The binder in this study covered a mixed surface on a bacterial SEC-C domain-containing protein: the exposed edge of a β-strand, a neighboring hydrophobic patch, and flanking helices bearing charged side chains. The binder was a 69-residue miniprotein with one strand and three helices. All structures and outcomes here were computed, so they describe predicted binding and were not measured.

Target sequence: MGKIGRNEVCPCGSGRKYKHCCLRQQSAAGAVSPMRRLKLSLVAEIDRIRQAAREGREAVLELGVFVLWANRAGAAWLLEIAESDAVQVAAAGEPVEVEIDENPETIAINWSHTFGIRDRRFYLTSYADKRETFLEDAPVKRIHAAVRRIRKKYSAEQLSRVHLDTPPQNQSTG

Starting binder: KIMIMTLNPTPEEEELLERLAEAVDAIDEAEVERLSKELEELASKYSGNHAMMTFITSLAKLRLEEKKQ

Predicted starting complex, target first:
């Protein structure tokens, strides 16, 4: 096999010289970010848990400080363990629109609820109206185990540094 | 409630992330574990990186397990 001369027409069919086409692209390809190489995406994992919900399949997935879960009734939720935040990503087998902006450098999420686990039951409290809802069909045992693993892995100090924006602790209202 | 989580890796973290991607591609479980621990340790010293880094290492291990099957 002969070498492609730098001034020869590029074999890709672009019509440009090799040095201005594939040779240049070959050099730039060495700068592919590690995030793209690992194919990492929270949104991609949300789509996977949505598929479990569509199929009526129970699933629980741990991703650092995040937990994704789906139940057999077709609900799916994304949880963040440091502040006990939650947002729904599927209902009755169908995707729910969520405010998530993701790029290789940032993840921005608009959480709608907090969650709690009490007496082996999974509860949600809405930020909008402060209403508490019991989710009977949540896979609470598996969720609780995941929460315990995450809290065991990280110190209280490390968890307090996960969020850049923490809600006020104001507990008194009329 | 809006949360923003950012990753601004140091040059050392960026090199380890590239090696982590290579280790996953090579199905090198011992290297993935070693690099994940080192990345998490480094990221814990730079408070803005820790949450994102633990997310990254968790996904890398998931990808490794998928490739082994």
């Amino acid at each position: 096999m002969g070498k492609i001369g730098r001034n020869e027409v590029c074999p890709c069919g672009s019509g440009r010289k090799y040095k201005h086409c594939c040779l240049r692209q070959q050099s730039a390809a060495g700068a592919v970010s590690p995030m793209r190489r690992l194919k990492l995406s929270l949104v991609a994992e949300i789509d996977r848990i949505r598929q479990a919900a569509r199929e009526g399949r129970e699933a629980v997935l741990e991703l650092g400080v995040f937990v994704l879960w789906a139940n057999r009734a077709g609900a799916a939720w994304l949880l963040e363990i440091a502040e006990s935040d939650a947002v729904q990503v599927a209902a009755a087998g169908e995707p729910v629109e969520v405010e998530i902006d993701e790029n290789p450098e940032t993840i921005a999420i608009n959480w709608s609820h907090t969650f709690g686990i009490r007496d082996r039951r999974f509860y949600l409290t809405s930020y909008a109206d402060k209403r508490e809802t019991f989710l009977e069909d949540a896979p609470v045992k598996r969720i609780h185990a995941a929460v315990r693993r995450i809290r065991k892995k990280y110190s209280a100090e490390q968890l307090s540094r996960v969020h850049l924006d923490t809600p006020p602790q104001n507990q008194s209202t009329g | 409630k809006i949360m923003i989580m950012t990753l601004n890796p140091t040059p050392e973290e960026e090199e380890l992330l590239e090696r982590l991607a290579e280790a996953v591609d090579a199905i090198d479980e011992a290297e993935v574990e070693r690099l994940s621990k080192e990345l998490e340790e480094l990221a814990s010293k730079y408070s803005g990186n820790h949450a994102m880094m633990t997310f990254i290492t968790s996904l890398a291990k998931l990808r490794l397990e998928e490739k082994k099957q």

At the outset, the binder's strand paired with the target's backbone from E105 to W111. Its first helix rested on target P34, R37 and L38, while its third laid F55 and L59 across the hydrophobic patch. Each mutant was compared with the parent sequence, meaning the best design up to that point. All mutations were in the binder.

The first mutant, L20K/E40F/L59A, was a far poorer predicted binder. In the parent, L59 lay against target L40, E45 and L63, E40 formed a salt bridge with target K153, and L20 grazed target L38. Alanine would cover less surface and phenylalanine cannot pair with a charge, but the mutant could not be placed reliably on the target, leaving the cause uncertain.

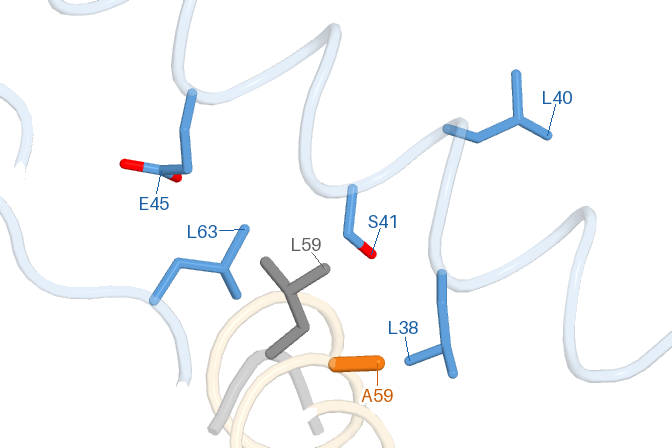
L59A near target L40, E45 and L63, with the old side chain in gray, the new one in orange and target residues in blue. Throughout, dashed lines are the polar contacts of just the one model drawn; the text follows the consensus of the predictions, so the two can differ.

H50F was predicted to boost binding. Both rings, on the third helix, sat against target Y154 and Q158, so the less polar phenylalanine probably suited that surface better. Nearby, binder E40 traded its salt bridge for a hydrogen bond to target Y154. This mutant became the parent sequence.

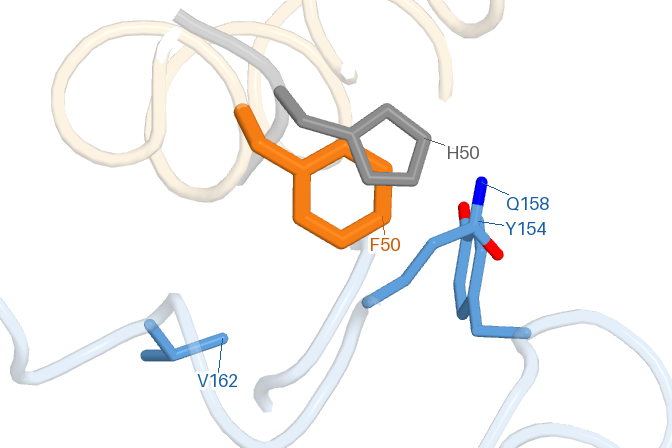
H50F beside target Y154, Q158 and V162.

With K1G/G48E/S58D, predicted binding was essentially unchanged. Glycine at the start of the strand gave up salt bridges to target E83 and D85 but still paired with the backbone of W111. On the third helix, D58 added a salt bridge to target K153, while E48, in a loop, found no lasting partner. Gains and losses may have canceled, and the parent was retained.

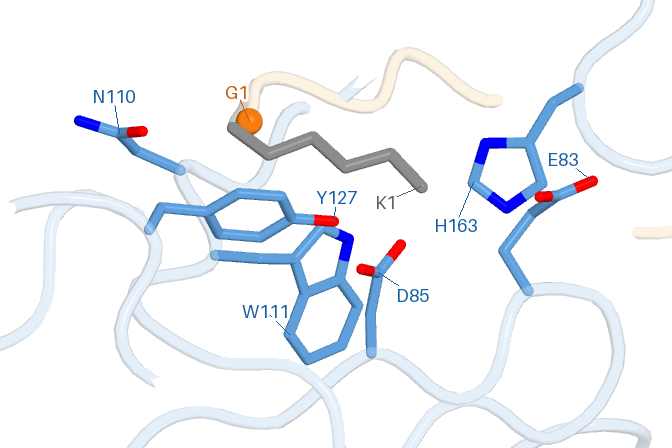
K1G with target E83, D85, W111 and Y127.

I2N/D25E/T54V proved superior by the score. N2 exchanged contact with target N110 for a backbone hydrogen bond to Q169. On the first helix, the longer E25 made a salt bridge with target R37, which D25 had only brushed in the parent. V54 met target G64 and Y154 as threonine had, with a methyl replacing the hydroxyl. Any of these could have helped, and all three were carried forward.

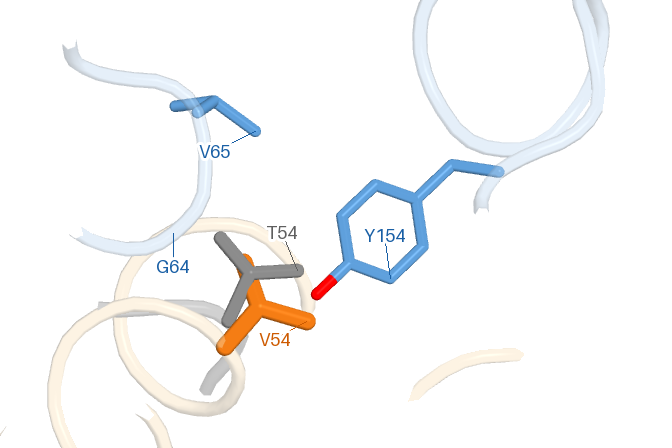
T54V next to target G64, V65 and Y154.

Predicted binding was weaker for E40R/A51L/L59V. R40, on the second helix, brought a positive charge close to target K153, and the shorter V59 no longer reached target E45. L51 added target V65 to its contact with V162, but repulsion or thinner packing at the other sites may have outweighed that.

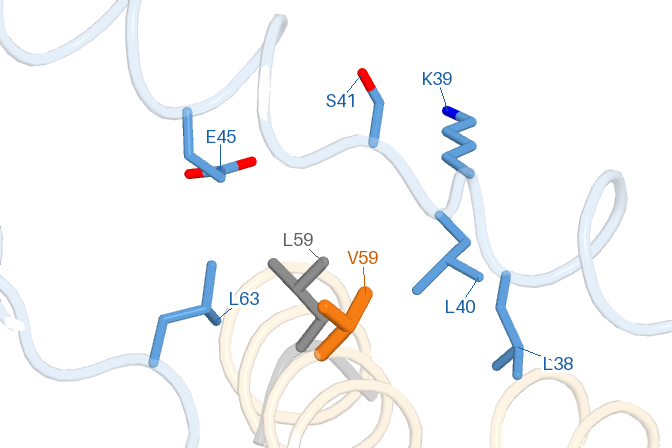
L59V among target L40, E45 and L63.

The single mutation I4V made no appreciable difference to the score, and the parent stayed. Both residues made a backbone hydrogen bond to target T166, suggesting that isoleucine's extra carbon mattered little here.

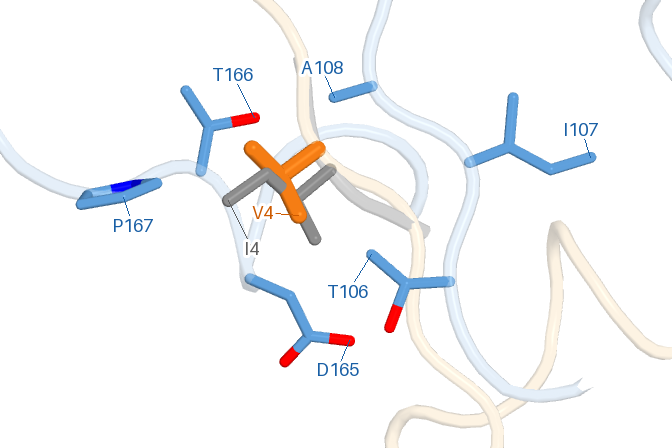
I4V near target T106, A108, T166 and P167.

K1E/L17M/A21I was predicted to diminish binding. E1 lost lysine's salt bridges and put an acid near target E83 and D85. On the first helix, M17 still touched target P34, and the bulkier I21 now reached it too, while binder E25 lost its salt bridge to target R37. Charge mismatch and a nudged helix were both plausible causes.

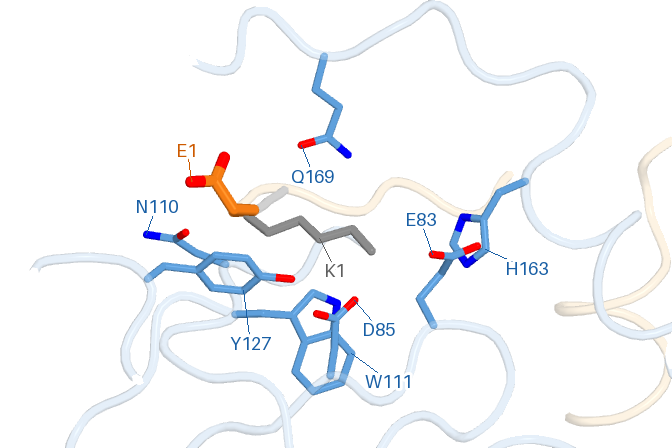
K1E with target E83, D85, W111 and Y127.

K1G/E14A/S58D was a better predicted binder. G1 again kept only the backbone pairing with target W111, and A14, on the first helix, dropped a salt bridge to target R24. D58 retained serine's hydrogen bond to the target G64 backbone and added a salt bridge to K153, an appealing explanation. However, K1G and S58D had earlier been neutral alongside G48E in a different parent, so the credit could not be assigned. This became the new parent sequence.

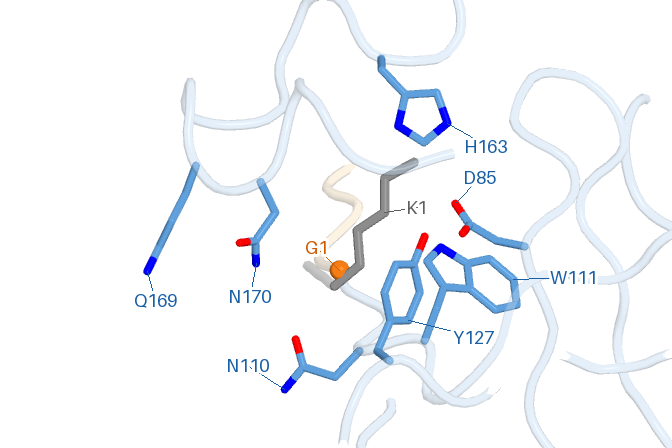
K1G near target D85, N110, W111 and Y127.

A43V/S47L/L62K was far inferior by the score. Position 43 made no regular target contact either way, and L47 settled against target R161 as binder S44 lost its backbone hydrogen bond to that residue. On the third helix, L62 had rested on target L61, whereas K62 touched L63 and bonded to the backbone of E62. Giving up a leucine pair may have hurt, though the contacts did not clearly explain so large a drop.

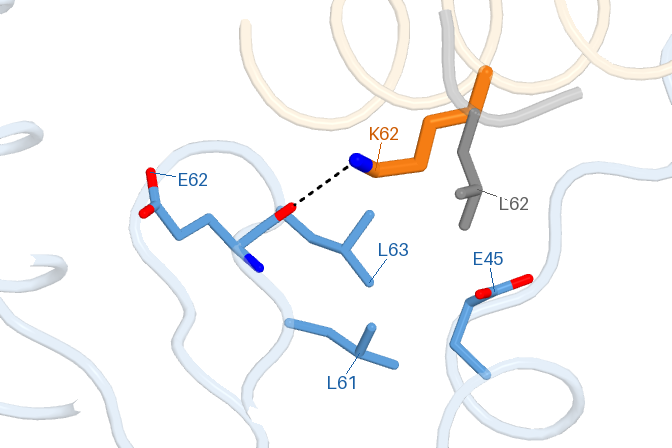
L62K beside target L61, E62 and L63.

I4V/S47L/V54T gave weaker predicted binding. V4 lost its hold on target T166 and P167, while T54 returned a hydroxyl to the surface of target G64 and Y154. L47 again met target R161, and the S44 bond to it again vanished. Since I4V alone had been neutral in an earlier parent, the other two mutations seemed likelier causes.

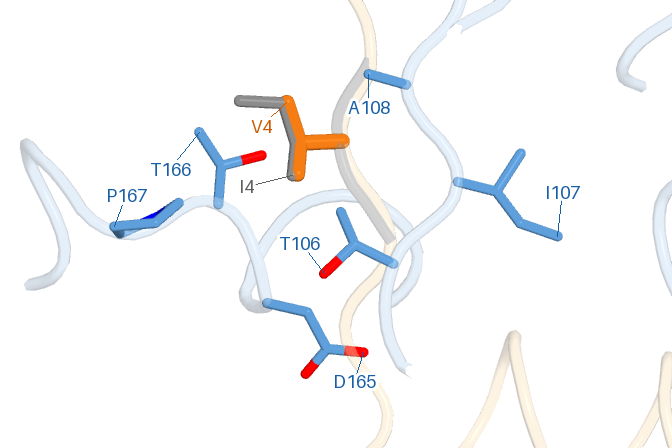
I4V alongside target T106, T166 and P167.

For F50H/V54Q/D58E, predicted binding was much weaker. The mutations put polar groups where F50 and V54 had covered target Y154, and lengthened the acid that had reached target G64 and K153. That may have disrupted a close fit along the third helix, but no trustworthy bound structure emerged to confirm it.

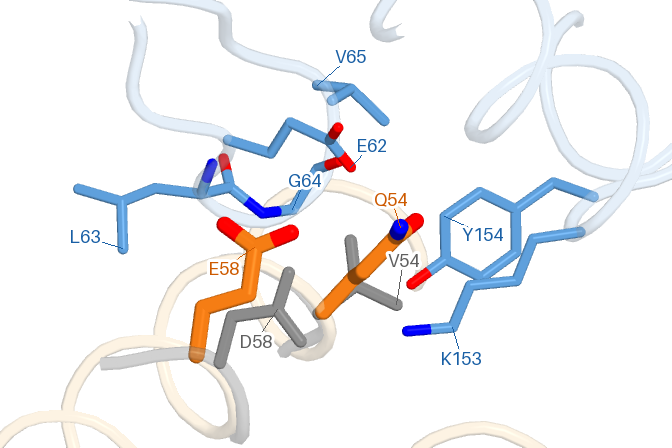
D58E and V54Q laid onto the parent's pose, near target G64, K153 and Y154.

E40K/I56V/R63K was a poorer predicted binder. R63, on the third helix, had formed a salt bridge with target E45 and a hydrogen bond to the K39 backbone. K63 did neither and simply leaned on target L40, suggesting that charge alone could not replace arginine's reach and bonding groups. Meanwhile, K40 only skimmed target Y154, and V56 added target P34 to its contact with M35.

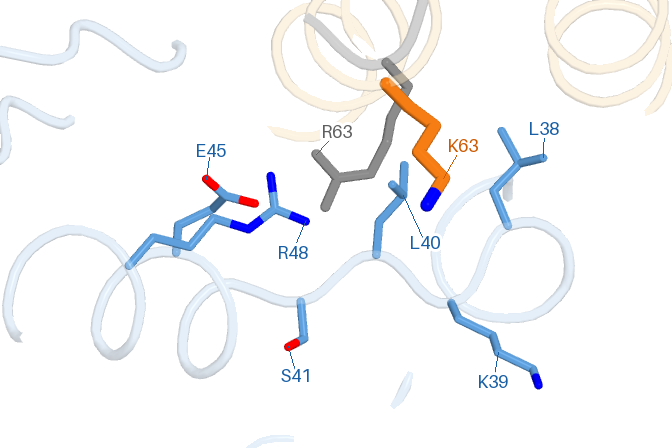
R63K among target K39, L40, E45 and R48.

On its own, L59N was predicted to diminish binding sharply. Asparagine still touched target L40 and L63 but lost E45. It probably placed a polar amide between the target's leucines with no hydrogen bond to compensate. The earlier alanine and valine mutants, though they carried other changes, also fit a need for a sizable hydrophobic side chain here.

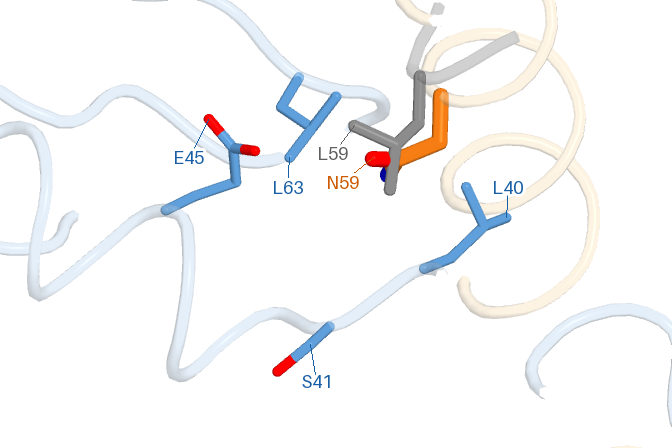
L59N with target L40, E45 and L63.

A51S/D58Y/R63K came out far inferior by the score. Y58 spread onto target E62 and I150, but exchanged the K153 salt bridge for a hydrogen bond and lost the bond to G64. K63 again forfeited arginine's polar interactions, and S51 set a hydroxyl against hydrophobic target V162. The broader contact apparently did not repay these changes.

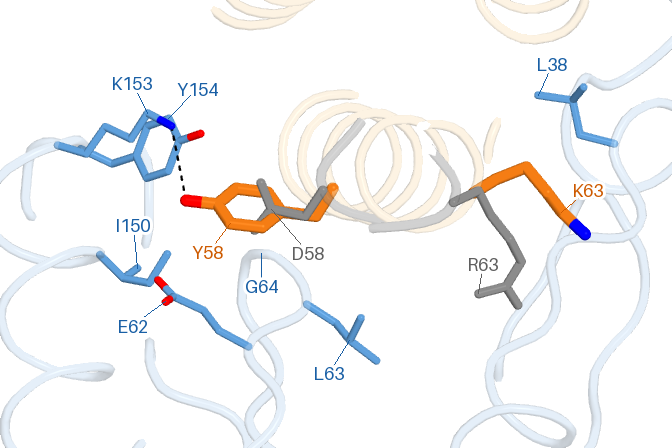
D58Y and R63K with target L38, E62, G64, I150 and K153.

I4R/F55Y/D58Q was also a much poorer predicted binder. F55 had nestled among target L42, L63, F66 and I107. Tyrosine bonded to the L42 backbone but lost L63, perhaps because its hydroxyl shifted the ring. Neutral Q58 lost the polar links to target G64 and K153, and R4 moved from target T166 and P167 to T106. Their separate effects were unresolved.

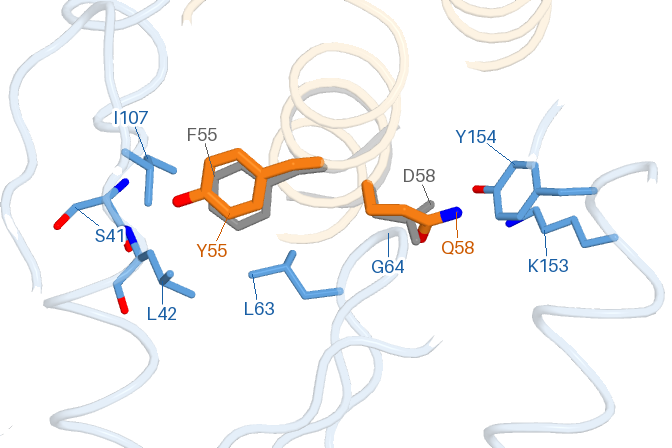
F55Y and D58Q near target L42, L63, G64, I107 and K153.

A21V/E40P/D58G had weaker predicted binding. Like isoleucine before it, V21 reached target P34 while the salt bridge from binder E25 to target R37 disappeared. P40 touched target Y154, and G58 gave up nearly all of aspartate's contacts. Proline and glycine also tend to destabilize helices, which may have contributed.

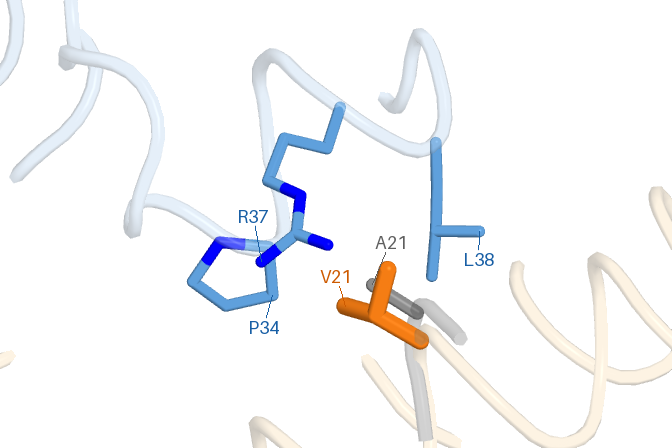
A21V against target P34, R37 and L38.

The best design overall was therefore the parent sequence carrying K1G/I2N/E14A/D25E/H50F/T54V/S58D. It was a far better predicted binder than the start, with a confidently modelled interface.

Final binder: GNMIMTLNPTPEEAELLERLAEAVEAIDEAEVERLSKELEELASKYSGNFAMMVFITDLAKLRLEEKKQ

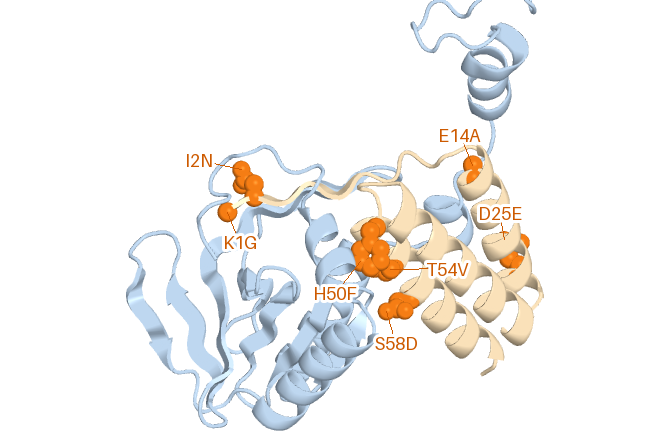
The final complex, with the target in pale blue, the binder in pale orange and side chains that differ from the start as orange spheres.

For this target, the predictions favor a binder that pairs a strand with the backbone from E105 to W111 and lays a hydrophobic helix face beside it. Binder M3, M5 and F55 covered target F66 and its neighbors, and L59 lay against target L40 and L63. Single mutations gave the clearest evidence, favoring leucine over asparagine at 59 and phenylalanine over histidine at 50, while valine could replace isoleucine at 4.

More tentatively, the predictions favor nonpolar binder residues at 54 and 62, a small one at 21, and charges matched to the target: E25 for R37, D58 for K153 and R63 for E45. They argue against polar groups on the hydrophobic face, a positive charge at binder position 40, an acid at 1 and leucine at 47, although each of those last three was tested only alongside other mutations.